Designing a helical minibinder against VapC22

The chosen site on the ribonuclease VapC22 poses a problem of mixed chemistry. Hydrophobic side chains lie among acidic and basic ones, so a binder has to cover the nonpolar surface while accommodating charges of both signs.

Target sequence: MIVADTHVVIWDALEPGKLSTAAKRALTQADRTDGILICEITLWEIAMLMKKKRLAVDADYQTFIDLVLQSRNYILQNLTPAIADASVNIDLGKNKDPADHIIAATAQIKGVSLISADNLIQTSLAVKTIW

Starting binder: QEEERIRISKAMAKIMKIVAKAVKELKKAKSSGGGNPDEIRKFRELLLMLIRAYAYLMKEAKKAQ

The two are predicted to dock like this:
Amino acid sequence: MIVADTHVVIWDALEPGKLSTAAKRALTQADRTDGILICEITLWEIAMLMKKKRLAVDADYQTFIDLVLQSRNYILQNLTPAIADASVNIDLGKNKDPADHIIAATAQIKGVSLISADNLIQTSLAVKTIW
Amino acid sequence: QEEERIRISKAMAKIMKIVAKAVKELKKAKSSGGGNPDEIRKFRELLLMLIRAYAYLMKEAKKAQ
């Protein structure tokens, strides 16, 4: 089981060429076994990216996210009190993005690796990353 | 360029029809309760491939404008 960050979910669906070889393997393996954790905050991030036109898709958000969530063995992970507490205490260095903190804290609490291309997250000792 | 845009648009429409069928089959396979895991995985993989094909054609349609 692994956690995918928001960009990994988007790239897997729309631009698989942006995924590293290790990220592709981890997604395929988790998809075929016990699943890919996706944080509920990722749903909000995708909606915001579409609203800000940073993600251009020829479909409304509800249609798009429904298709994406059906395209892999995704498991939605809610924001629990434990994850919320971990998210404000996790050290991601210069990365101050609250969504990244929640996603990384989810991987930490679940004891699983995080697929992320973010260099600041990769160099952090707080979570194991795959890229 | 006009003929290529029409071909791309027709291909995108065909993909969306197949997507609709794949989603329907996936929902049916999941709701049976004892659904075949290999069948569910097959339709997921098909759906992912169709989403990616649609995304690629969307980019090609913009280039042909």
């Amino acid at each position: 089981m692994i956690v995918a960050d928001t960009h990994v979910v988007i790239w897997d669906a729309l631009e698989p060429g942006k995924l590293s070889t290790a990220a592709k393997r981890a997604l395929t393996q988790a998809d075929r076994t016990d699943g890919i954790l996706i944080c509920e905050i990722t749903l909000w991030e995708i909606a915001m990216l579409m609203k800000k036109k940073r993600l251009a898709v020829d479909a409304d958000y509800q249609t798009f996210i429904d298709l994406v969530l059906q395209s892999r063995n995704y498991i939605l992970q809610n924001l629990t009190p434990a994850i919320a507490d971990a998210s404000v205490n996790i050290d991601l260095g210069k990365n101050k993005d609250p969504a990244d903190h929640i996603i990384a804290a989810t991987a930490q609490i679940k004891g699983v690796s995080l697929i992320s291309a973010d260099n600041l997250i990769q160099t952090s000792l707080a979570v194991k990353t795959i890229w | 360029q006009e003929e290529e845009r029409i071909r791309i648009s027709k291909a995108m429409a065909k993909i969306m029809k197949i997507v609709a069928k794949a989603v329907k089959e996936l929902k049916k396979a999941k709701s049976s309760g004892g659904g075949n895991p290999d069948e569910i995985r097959k339709f997921r993989e098909l759906l992912l491939m169709l989403i990616r094909a649609y995304a690629y054609l969307m980019k090609e349609a913009k280039k042909a404008q």

The starting design, a 65-residue minibinder, met the target mainly through its second helix. All structures and binding effects were predicted by computer, not measured. Each mutant was built on the best design so far, the incumbent, and compared with it. Edits always refer to the binder.

The first mutant combined L47S, L48N and R52N. L47 had rested on target Q70 and S71, and L48 on target S71 and R72, while R52 bound target D12 through a salt bridge and a backbone hydrogen bond. The predicted interaction was greatly weakened. No reliable pose emerged, perhaps because small polar side chains could not replace the leucines' surface.

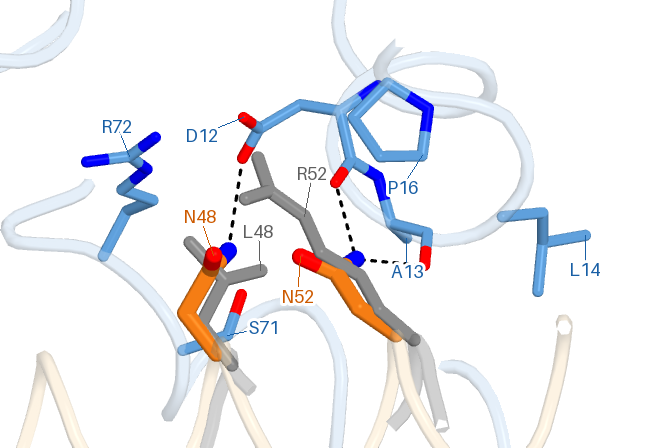
R52N and L48N near target D12, S71 and R72, with old side chains gray, new ones orange and target residues blue. Each close-up shows one of several predicted models, with close polar atoms joined by dashes; the text follows the consensus of the predictions, so the two can differ.

Next came K27N, R52Y and M58W. K27 had grazed target Q70, R52 held target D12, and M58 lay against target V57 and D58. This was likely a far poorer binder than the incumbent. Its placement was uncertain, and either new ring may have been too bulky.

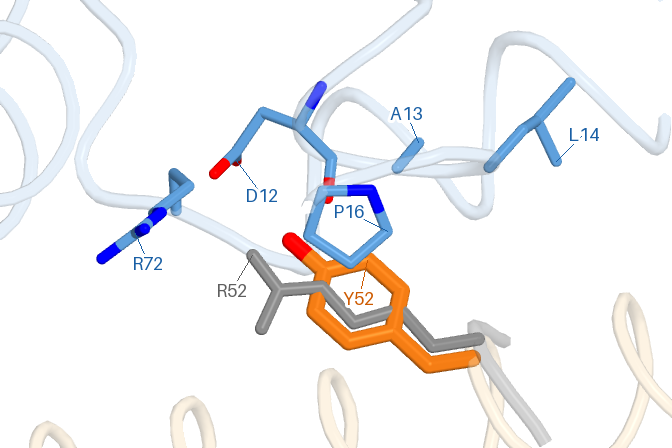
R52Y laid onto the earlier design's pose, near target D12, P16 and R72.

L47N and M58Y replaced the leucine on target Q70 and S71 and the methionine on target V57 and D58. Modelled engagement waned sharply. No dependable pose was found; both edits put polar groups where nonpolar side chains had made contact, a possible cause.

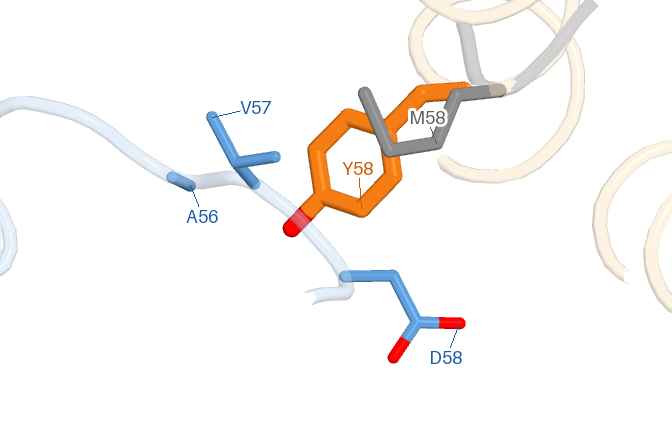
M58Y beside target A56, V57 and D58.

L26Q and I51Y changed a leucine touching target Q70 and an isoleucine seated on target A13 and L67. The interaction was predicted to be much weaker. The model could not settle the complex, and a rigid phenol may have fitted poorly on that hydrophobic patch.

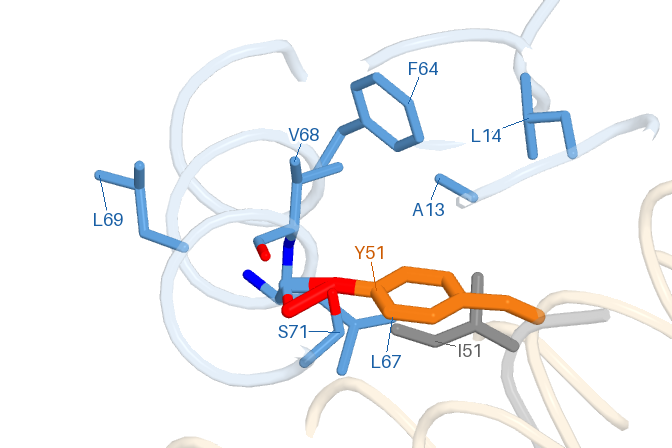
I51Y among target A13, L14, L67 and V68.

Another mutant carried M12L, E45P and L48F. M12 had brushed target D58, E45 formed a salt bridge with target R32, and L48 covered target S71 and R72. It was likely a much poorer binder, with no trustworthy pose. Proline disrupts helices, although the larger ring at 48 could also have contributed.

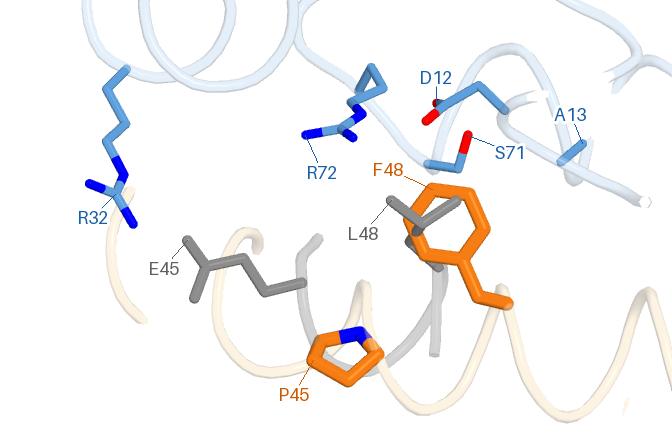
L48F and E45P near target R32, S71 and R72.

M12K, I51V and K62L altered light contacts with target D58 (from M12) and A56 (from K62), and the isoleucine on target A13 and L67. Predicted engagement waned. The pose was unresolved, and valine may have been too short for the patch.

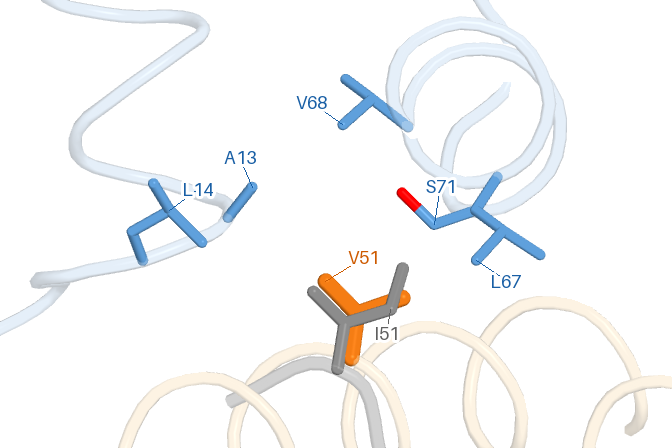
I51V near target A13, L67 and V68.

R44A and I51A trimmed the arginine lying along target S71, R72 and N73 and the same isoleucine. The computed interaction was greatly weakened. No convincing pose remained, plausibly because methyl groups left both surfaces uncovered.

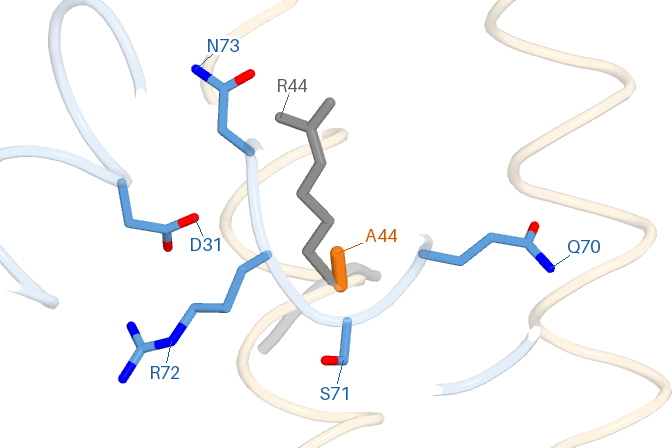
R44A laid onto the earlier design's pose, near target S71, R72 and N73.

R52Q was paired with A64L. Besides binding target D12, R52 had touched target P16 and sat near the like charge of target R72; A64 had no steady contact. This was likely a better binder, and it became the incumbent. Q52 kept the backbone hydrogen bond and the P16 contact, while L64 stayed off the target. Binder L48 gained target D12, and binder L26 lost target Q70. Relief of repulsion may have outweighed the lost salt bridge, though neither edit was tested alone.

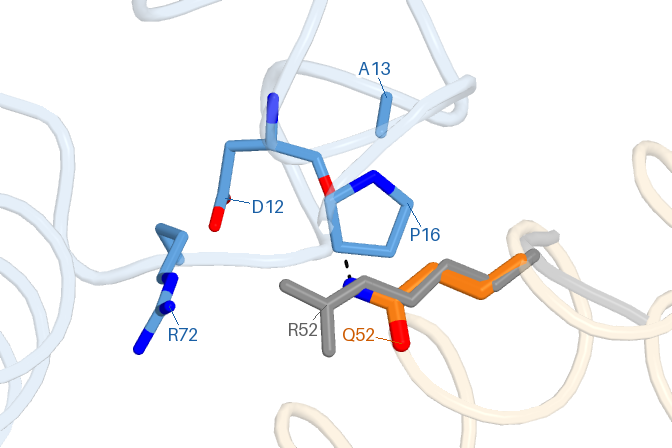
R52Q with target D12, P16 and R72.

R41F and M58F replaced an arginine pressed against the like-charged target R32 and the methionine on target D58. Predicted engagement intensified greatly, and both edits were carried forward. F41 lay on target D31 and R32, and F58 stayed on target D58. Binder L26 and R44 picked up target Q70, while binder E45 lost both its salt bridge to target R32 and its unfavorable proximity to target D31. Exchanging a repelling charge for a flat ring probably helped, but the credit cannot be divided.

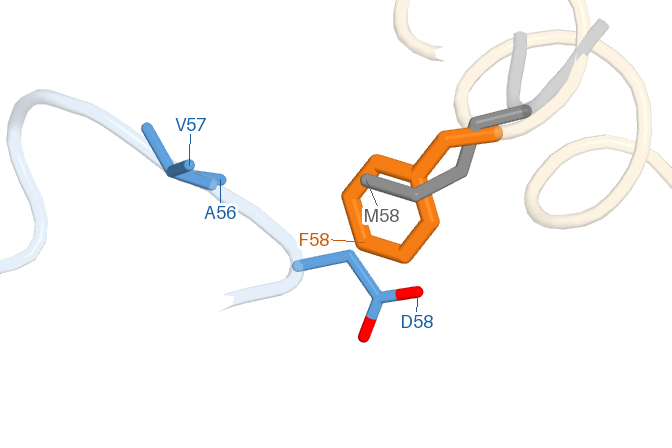
M58F against target A56, V57 and D58.

L48N and Q52L removed the leucine on target D12, S71 and R72 and the glutamine bonded to the backbone of target D12. The modelled interaction was much weakened, leaving no reliable pose. Leucine's side chain cannot form that hydrogen bond, and asparagine offers little nonpolar surface, so either loss could have mattered.

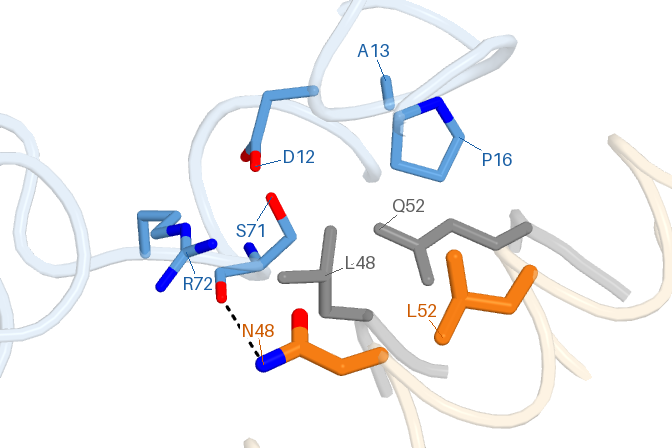
L48N and Q52L near target D12, P16, S71 and R72.

L50N, I51M and K59R followed. L50 had no steady contact, I51 sat on target A13 and L67, and K59 bonded to the backbone of target L14 and formed a salt bridge with target E15. This was likely a better binder, and it became the incumbent. M51 lay on target L67 and V68, and N50 made no steady contact. R59 kept the hydrogen bond and touched E15 without the salt bridge, while binder L26 again lost target Q70. Flexible methionine may have fitted the patch better, although it was not tested alone.

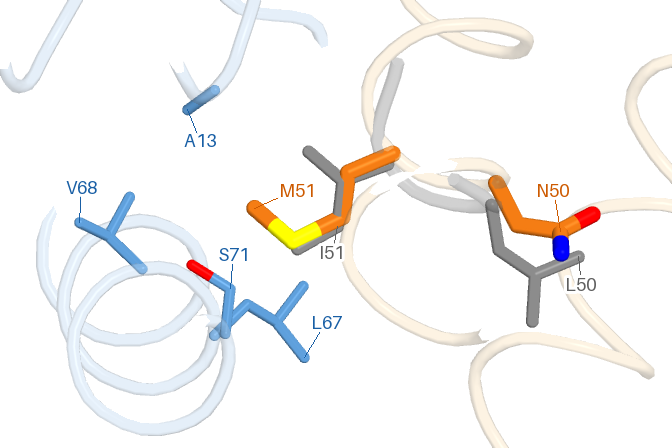
I51M and L50N near target A13, L67 and V68.

M16E and Y54H changed a methionine with no steady contact and a tyrosine that lay against target D58 and hydrogen-bonded to it. Predicted engagement persisted essentially unchanged, so the incumbent stayed. H54 touched D58 without the bond, and binder E16 brought a like charge near it. Binder F58 gained target V57, and binder F41 lost target D31. The tyrosine's hydrogen bond appeared dispensable here.

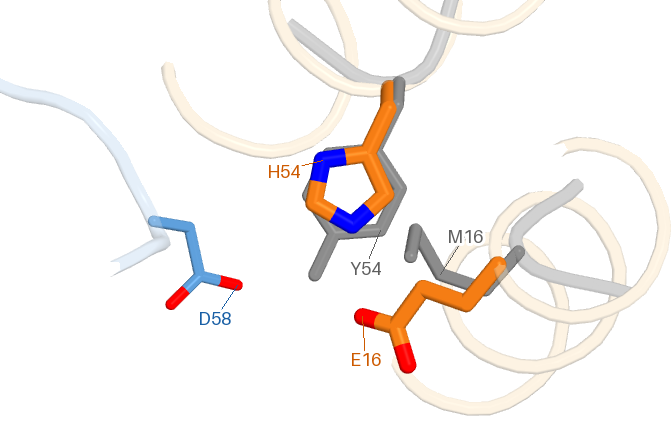
Y54H and M16E near target D58.

In K14T, L57Y and K62R, only K62 had reached the target, grazing its A56. The computed interaction was preserved, and the edits were not kept. R62 grazed the same residue, T14 and Y57 made no steady contact, and binder F58 gained target V57. These positions were probably too peripheral to matter much.

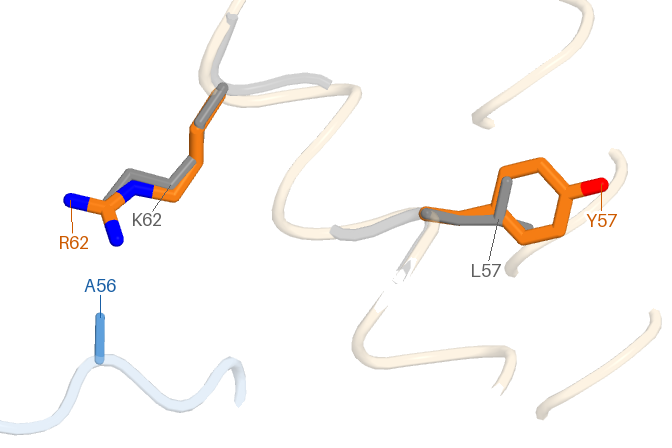
K62R and L57Y, with target A56.

M16E returned with V19I, which changed a valine touching target L67; M16 had no steady contact. The mutant was likely on par with the incumbent, which remained. I19 kept the L67 contact, and binder E16 again approached target D58. The extra carbon and the nearby charge both seemed tolerable.

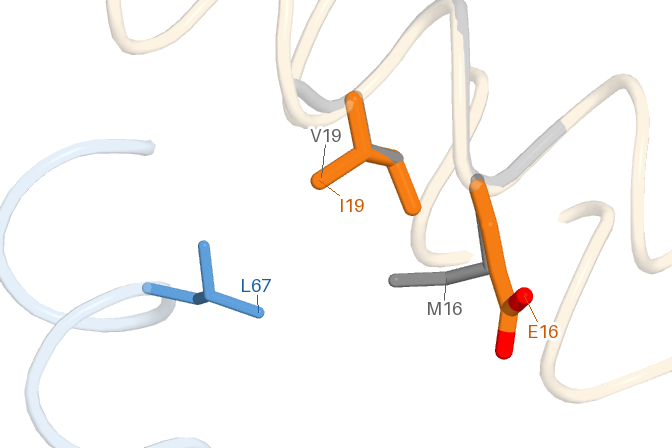
V19I and M16E, with target L67.

V19L, L47A and F58L altered the contacts with target L67, with target Q70 and S71, and with target A56 and D58, respectively. Modelled engagement waned sharply. The binder could not be placed reliably, possibly because smaller side chains at 47 and 58 gave up too much surface.

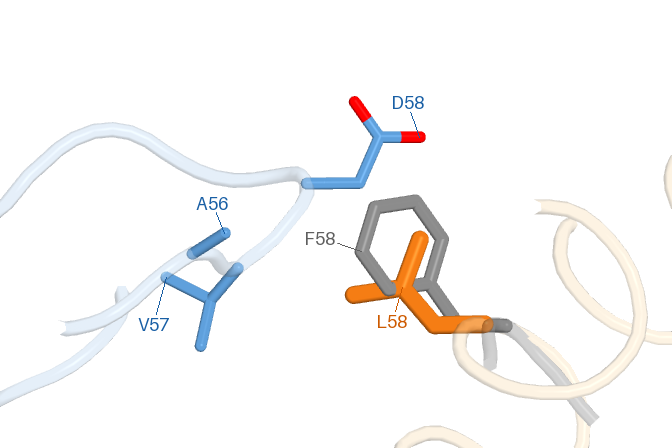
F58L beside target A56, V57 and D58.

S31A and Y56A replaced two binder residues without steady target contacts. The predicted interaction was preserved, and the incumbent stood. Neither alanine engaged the target, which presumably explains the indifference.

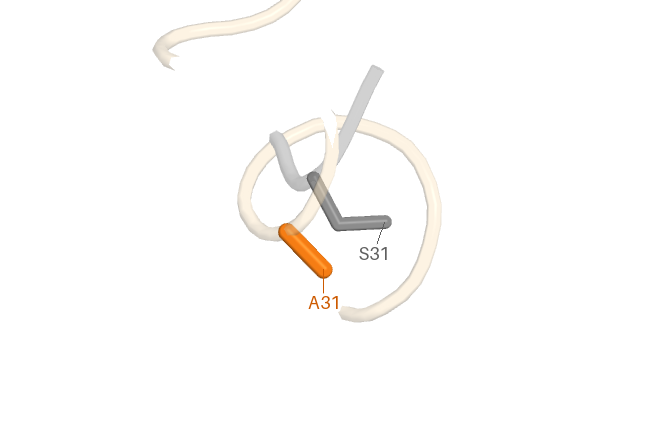
S31A, with no target residue close enough to draw.

Y54F, A55F and R59F replaced the tyrosine bonded to target D58, the alanine on target L14, and the arginine touching target E15 and bonded to the backbone of target L14. This was likely a far poorer binder. F55 reached target L14, V57 and F64, and binder M51 gained target A13, but F54 and F59 only skimmed target D58 and A56, respectively. Both hydrogen bonds disappeared, binder V19 lost target L67, and binder F58 lost target A56. The ring at 55 may have wedged the helix away, compounding the loss of polar contacts.

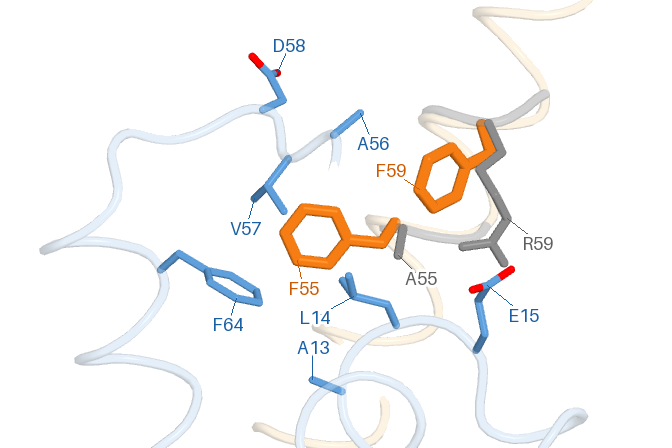
A55F and R59F near target L14, E15, V57 and F64.

The best design overall therefore carried R41F, L50N, I51M, R52Q, M58F, K59R and A64L. It was predicted to bind far better than the start, with a confidently modelled interface.

Final binder: QEEERIRISKAMAKIMKIVAKAVKELKKAKSSGGGNPDEIFKFRELLLMNMQAYAYLFREAKKLQ

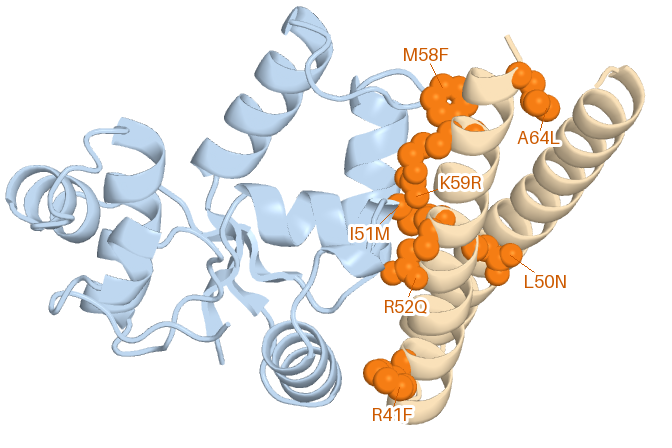
The final complex, with the target pale blue, the binder pale orange and side chains that differ from the start as orange spheres.

Because edits came in groups, preferences at single positions remain inferences. The predictions favor a nonpolar center on the binder's second helix: leucines at 47 and 48 over target Q70, S71 and R72, methionine at 51 on target L67 and V68, and a small residue at 55 against target L14. They favor phenylalanine on either flank, at 41 on target D31 and R32 and at 58 on target A56 and D58, with valine or isoleucine at 19 supporting from the first helix.

The favored polar residues are glutamine at 52 and arginine at 59, bonding to the backbone of target D12 and L14, and arginine at 44, which ended in a salt bridge with target D31. The predictions argue against positive charge at 41 or 52 near the target's arginines, small or polar replacements for the central leucines, rings at 48, 51, 52 or 55, and proline within the binding helix. Size alone was no guide, since tryptophan, tyrosine and leucine at 58 all appeared only in mutants predicted to bind far worse.